# Substitutions in a minibinder against a YbjN domain-containing protein

The target was a YbjN domain-containing protein from [Ruminococcus] lactaris, possibly a single domain of it. Its binding site comprised an N-terminal helix and a nearby loop leading into a later helix.

Target sequence: MANMTAKMVSAYLTADDFQHTLLGEEEDVIETGMGGLDNIDHLGLYLFFDEDGNYVHIRTKEYVKIPENLKEKIYPVINELNLNFRWCTFVINTDNELIVKMDAILDMDTCGEECKELIYRTVGICDEAYPTIMKALWA

Starting binder, 63 residues in three helices: FEEYVMKLLRRLAENAKRGSPADLDALADLVAAHREESKKEPFNRDMMDLLEEFQGYVDRARS

Binder helices 1 and 2 lay against the target helix from Met4 to Asp16, while the binder's N-terminal end reached target Met108 to Glu113. Structures and outcomes alike were computed, and none came from an experiment. Each design was made from, and compared with, the best so far, called the template. Residues below are the binder's unless assigned to the target.

## 1. p.Tyr4Leu

Tyr4 lay against target Met8, Asp109, Thr110 and Glu113, hydrogen bonding to that glutamate and to the target's Gly112 backbone. With leucine, predicted affinity was far lower, and the binder could not be placed reliably. The shorter side chain probably lacked both the ring's packing surface and the hydroxyl's polar anchorage.

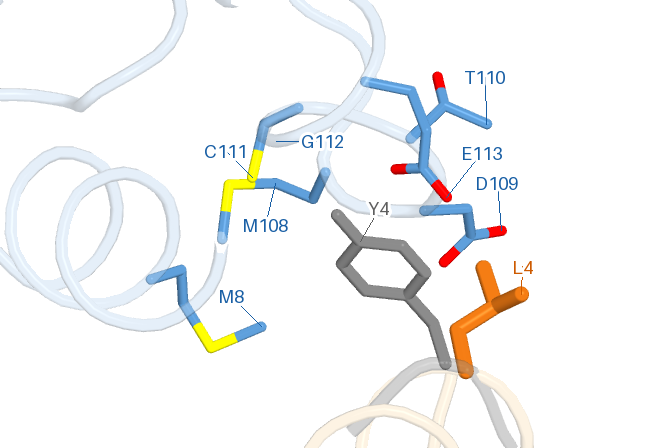
The p.Tyr4Leu substitution overlaid on the template's pose, with the old side chain gray, the new one orange, and target residues including Met8 and Glu113 blue. Only one of the repeated predictions is pictured each time, with dashes for its possible hydrogen bonds; a bond that most other predictions lack is treated as absent in the text.

## 2. p.Tyr4Arg, p.Arg11Tyr and p.Asp29Tyr

Tyr4 bridged both parts of the site, Arg11 contacted target Ala15 and formed a salt bridge with target Asp16, and Asp29 grazed target Lys7. The modelled interaction became much weaker, leaving no dependable pose. Losing the tyrosine and the salt bridge were plausible causes, although the three substitutions could not be separated.

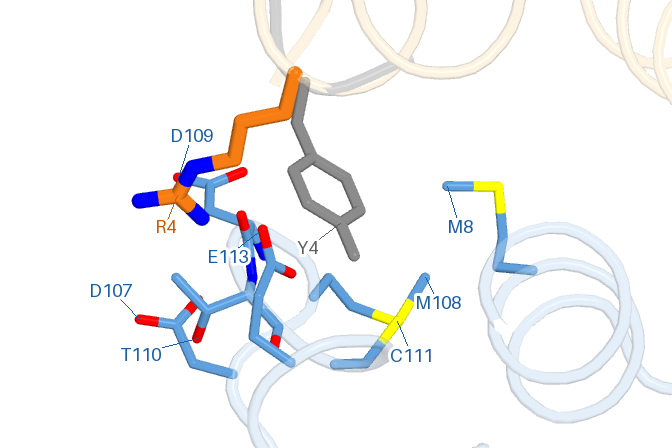
The p.Tyr4Arg substitution overlaid on the template's pose, near target Met8, Asp109 and Glu113.

## 3. p.His34Phe

His34, on helix 2, only brushed target Met4 and Met8. Phenylalanine improved the modelled interface, and this design became the template. The new ring packed against both methionines; elsewhere, Phe1 gained contact with target Met8 and Leu12 with target Ala11. A nonpolar aromatic ring probably suited these flexible, greasy methionines better than a polar imidazole.

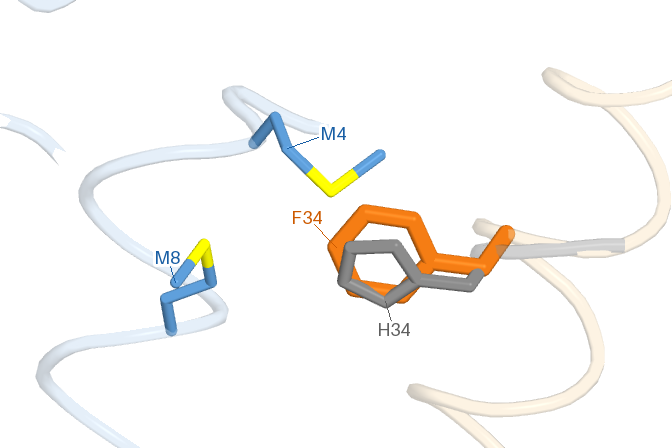
The p.His34Phe substitution beside target Met4 and Met8.

## 4. p.Glu37Asp

Further along helix 2, Glu37 rested on target Met4. Shortening it left predicted affinity essentially unchanged, so the template was retained. Asp37 scarcely reached the methionine, while Leu30 picked up target Met8. Either the original contact mattered little or the two changes offset each other.

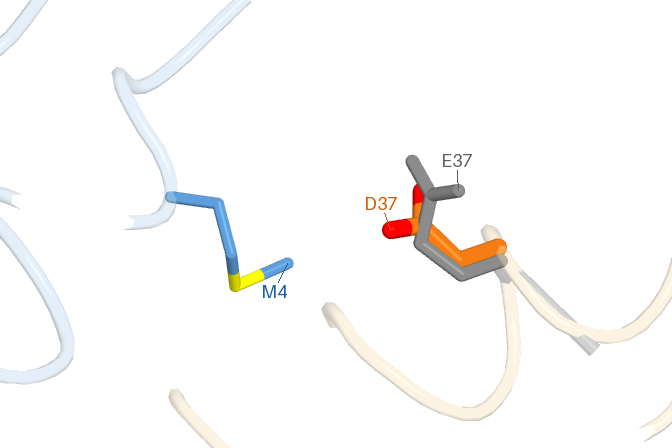
The p.Glu37Asp substitution beside target Met4.

## 5. p.Asp23Asn

Asp23, on helix 2, made glancing contact with target Thr14 and Ala15. Predicted affinity was higher with asparagine, which was carried forward. Its contacts were equally marginal and did not explain the gain. Removing a negative charge near an acidic stretch of the target may have helped.

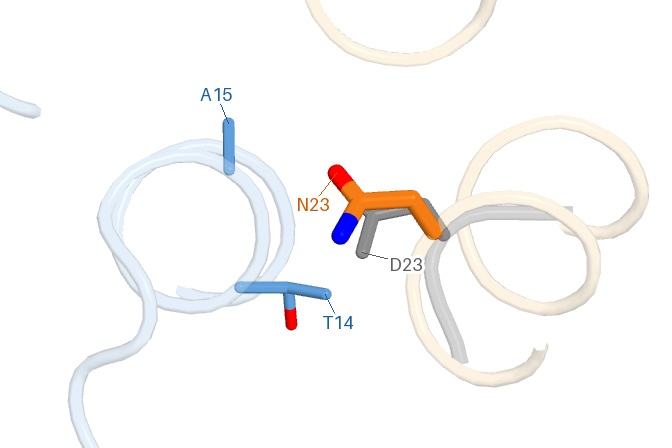
The p.Asp23Asn substitution near target Thr14 and Ala15.

## 6. p.Glu41Val, p.Asn44Ser and p.Asp46Glu

Glu41 and Asn44 in the loop after helix 2, and Asp46 in helix 3, had no persistent contact with the target. The modelled interaction got stronger, and all three substitutions entered the template. The new residues also stayed clear of the interface. An indirect effect on the binder's conformation was possible, but no single substitution could be credited.

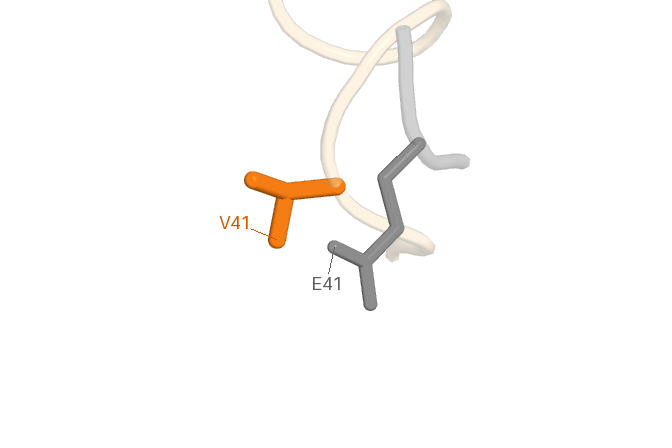
The p.Glu41Val substitution, with no target residue near enough to draw.

## 7. p.Leu8Met, p.Ala33Leu and p.Lys40Ile

Leu8, on helix 1, nestled against target Met8, Ala11 and Tyr12. On helix 2, Ala33 contacted target Met4 and Lys7, and Lys40 skimmed target Met1. The modelled interface deteriorated sharply. Positions 8 and 33 kept their partners, but Ile40 made no lasting contact. Leu12 lost target Ala11, which Leu30 gained in exchange for target Lys7 and Met8. Extra bulk at position 33 might have shifted the helices, though the other substitutions could also have been responsible.

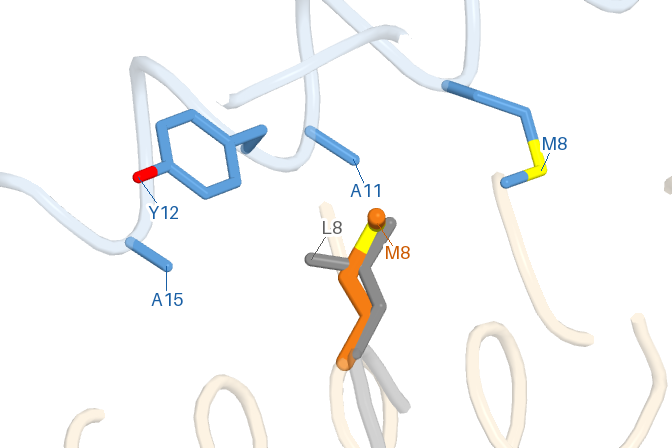
The p.Leu8Met substitution among target Met8, Ala11, Tyr12 and Ala15.

## 8. p.Asn23Tyr

In the current template, Asn23 had settled against target Thr14. Tyrosine gave a much lower predicted affinity. It kept that contact and added a hydrogen bond to target Asp17, but Leu12 parted from target Ala11. Accommodating the large ring may have cost more in neighbouring packing than the hydrogen bond returned.

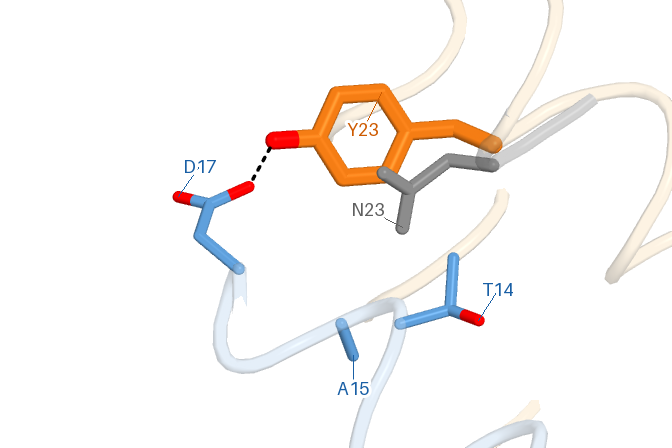
The p.Asn23Tyr substitution near target Thr14, Ala15 and Asp17.

## 9. p.Arg45Asp

Arg45, on helix 3, had no regular partner on the target. Reversing its charge made little difference to the modelled interaction, and the substitution was not kept. Aspartate found no partner either, suggesting that charge here was unimportant.

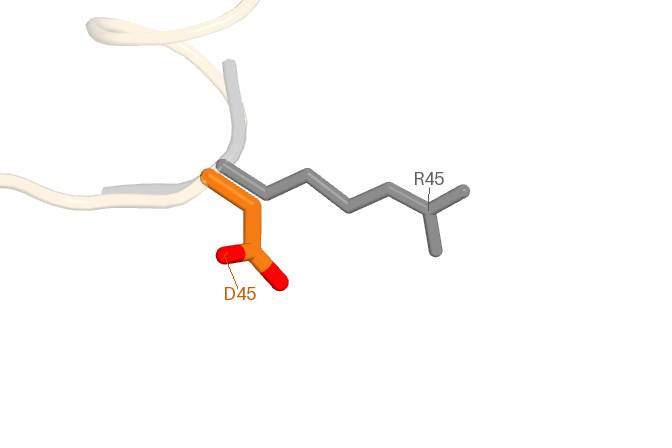
The p.Arg45Asp substitution, with no target residue in drawing range.

## 10. p.Lys40Phe

Lys40, at the end of helix 2, only just reached target Met1. With phenylalanine, the modelled interaction got far weaker. The ring formed no stable target contact, and so small a change in contacts did not account for the loss. Lysine may have favoured this helix end through its charge or solvation.

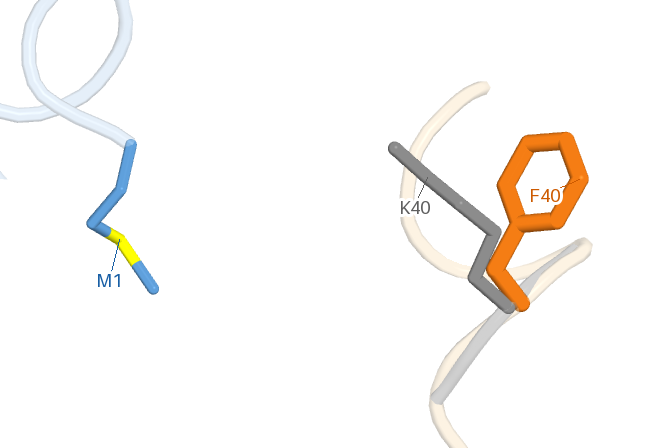
The p.Lys40Phe substitution near target Met1.

## 11. p.Arg11His, p.Phe34Tyr and p.Lys40His

Arg11 paired with target Asp16 and lay against target Ala15, hydrogen bonding to its backbone. Phe34 covered target Met4 and Met8, and Lys40 brushed target Met1. Predicted affinity was lower for this design. His11 kept only the packing, His40 had no sustained contact, and Tyr34 retained both methionines, although Phe1 lost target Met8. The missing polar bonds of Arg11 were a likely contributor, but were not tested alone.

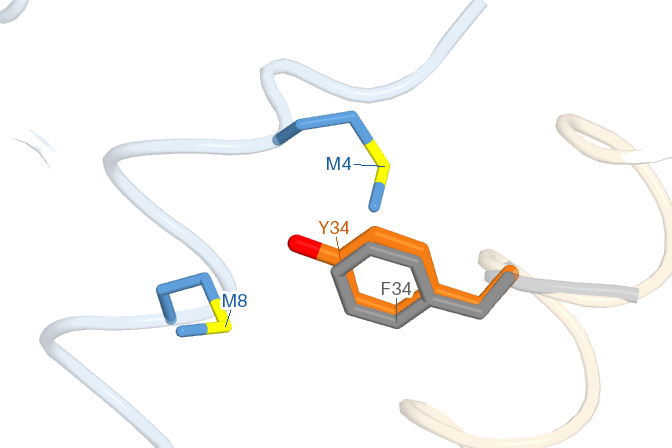
The p.Phe34Tyr substitution beside target Met4 and Met8.

## 12. p.Phe1Asn, p.Tyr4Gly and p.Phe34Val

All three rings touched target Met8. Phe1 also contacted target Met108 and made a backbone hydrogen bond with target Asp109, Tyr4 engaged the target's Asp109 to Glu113 segment, and Phe34 reached target Met4. The modelled interface deteriorated. Asn1 leaned on target Asp109, Gly4 hardly reached it, and Val34 kept only target Met4. Leu12 and Leu30 lost target Ala11 and Lys7, respectively. Reduced aromatic packing probably contributed, but the contacts did not explain why the decline was milder than with p.Tyr4Leu alone in the starting binder.

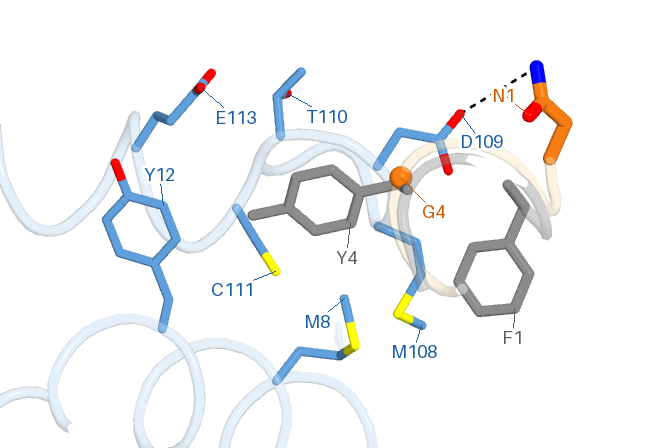
The p.Tyr4Gly and p.Phe1Asn substitutions near target Met8, Met108, Asp109 and Glu113.

## 13. p.Gly56Ala

Gly56 sat in helix 3, off the interface. Predicted affinity stayed about level, and the template stood. Alanine likewise made no steady contact, and its greater helix propensity brought no evident benefit.

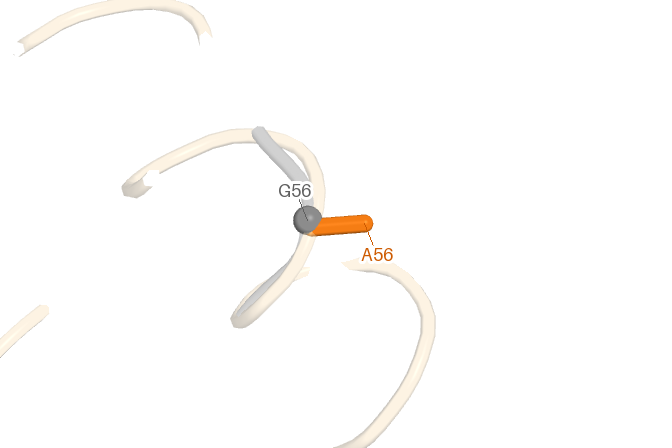
The p.Gly56Ala substitution, with no target residue close enough to show.

## 14. p.Phe43Tyr

The loop residue Phe43 did not consistently touch the target. Adding a hydroxyl left the modelled interface much as it was, so phenylalanine stayed. Tyr43 presumably had no target partner within reach.

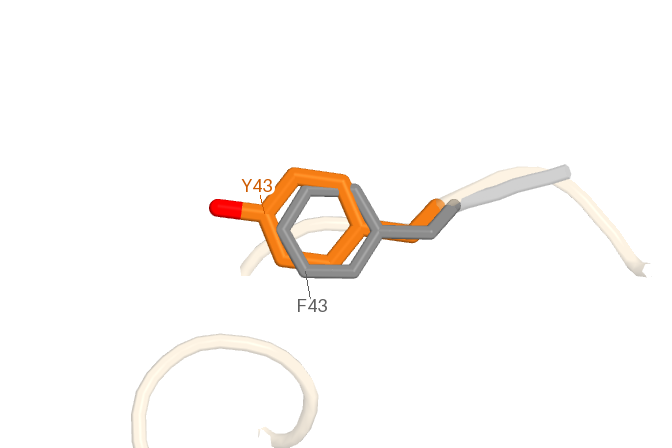
The p.Phe43Tyr substitution, too far from the target for any of its residues to appear.

## 15. p.Phe1Ile, p.Leu8Glu and p.Ala26Thr

Phe1 engaged target Met8, Met108 and Asp109; Leu8 sat on target Met8, Ala11 and Tyr12; and Ala26, on helix 2, met target Thr14. The modelled interaction weakened greatly. Ile1 lost target Met8, Glu8 and Leu12 lost target Ala11, and Tyr4 let go of target Glu113. Thr26 added target Ala11, while Asp29 gained a salt bridge with target Lys7 but approached the like-charged target Glu27. A carboxylate in the hydrophobic patch at position 8 was the likeliest problem, though its effect was not isolated.

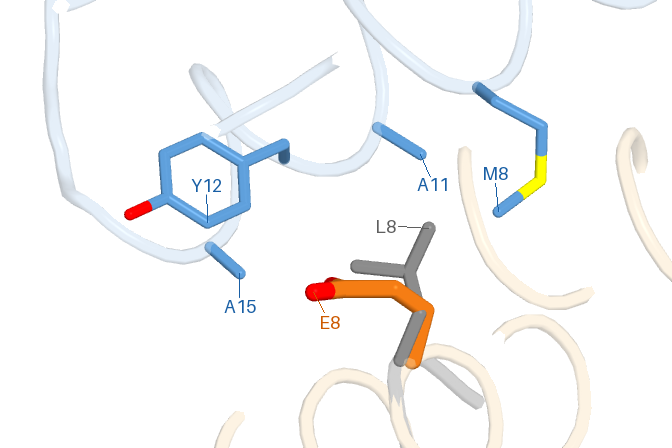
The p.Leu8Glu substitution among target Met8, Ala11, Tyr12 and Ala15.

## 16. p.Leu8Tyr

Leu8, against target Met8, Ala11 and Tyr12, was now replaced on its own. Predicted affinity was far lower, and no trustworthy pose emerged. Tyrosine was probably too large and rigid for the space leucine had filled.

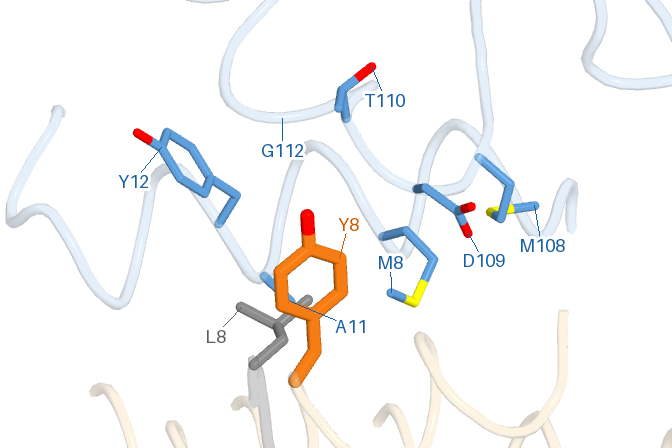
The p.Leu8Tyr substitution with target residues including Met8, Ala11 and Tyr12.

## The best design and what the predictions favoured

Design 6 was the best overall, carrying p.Asp23Asn, p.His34Phe, p.Glu41Val, p.Asn44Ser and p.Asp46Glu. Its interface was confidently modelled, and its predicted affinity was far higher than the starting binder's.

Final sequence: FEEYVMKLLRRLAENAKRGSPANLDALADLVAAFREESKKVPFSREMMDLLEEFQGYVDRARS

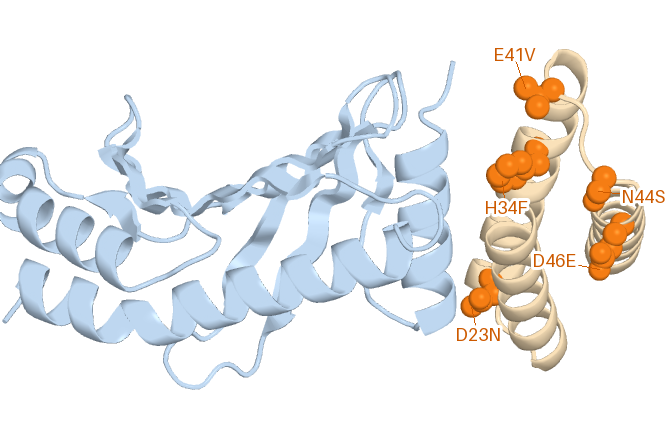
The final complex, with the target pale blue, the binder pale orange, and side chains differing from the start as orange spheres.

The predictions favoured a hydrophobic cluster around target Met8, built from Phe1, Tyr4, Val5, Leu8, Leu30 and Phe34. Single substitutions supported a hydrogen-bonding tyrosine at position 4, leucine over a bulky ring at 8, and a nonpolar aromatic at 34. At the edge, they favoured a small neutral amide at 23 and, for unclear reasons, lysine at 40. Evidence for Phe1, the Arg11 salt bridge to target Asp16, and small residues at 26 and 33 came only from combined substitutions.

Positions 43, 45 and 56 tolerated the changes tried. For high predicted affinity, the things to avoid were removing Tyr4, placing large rings at 8 or 23, making position 40 hydrophobic and, probably, burying a charge against the target's nonpolar helix face.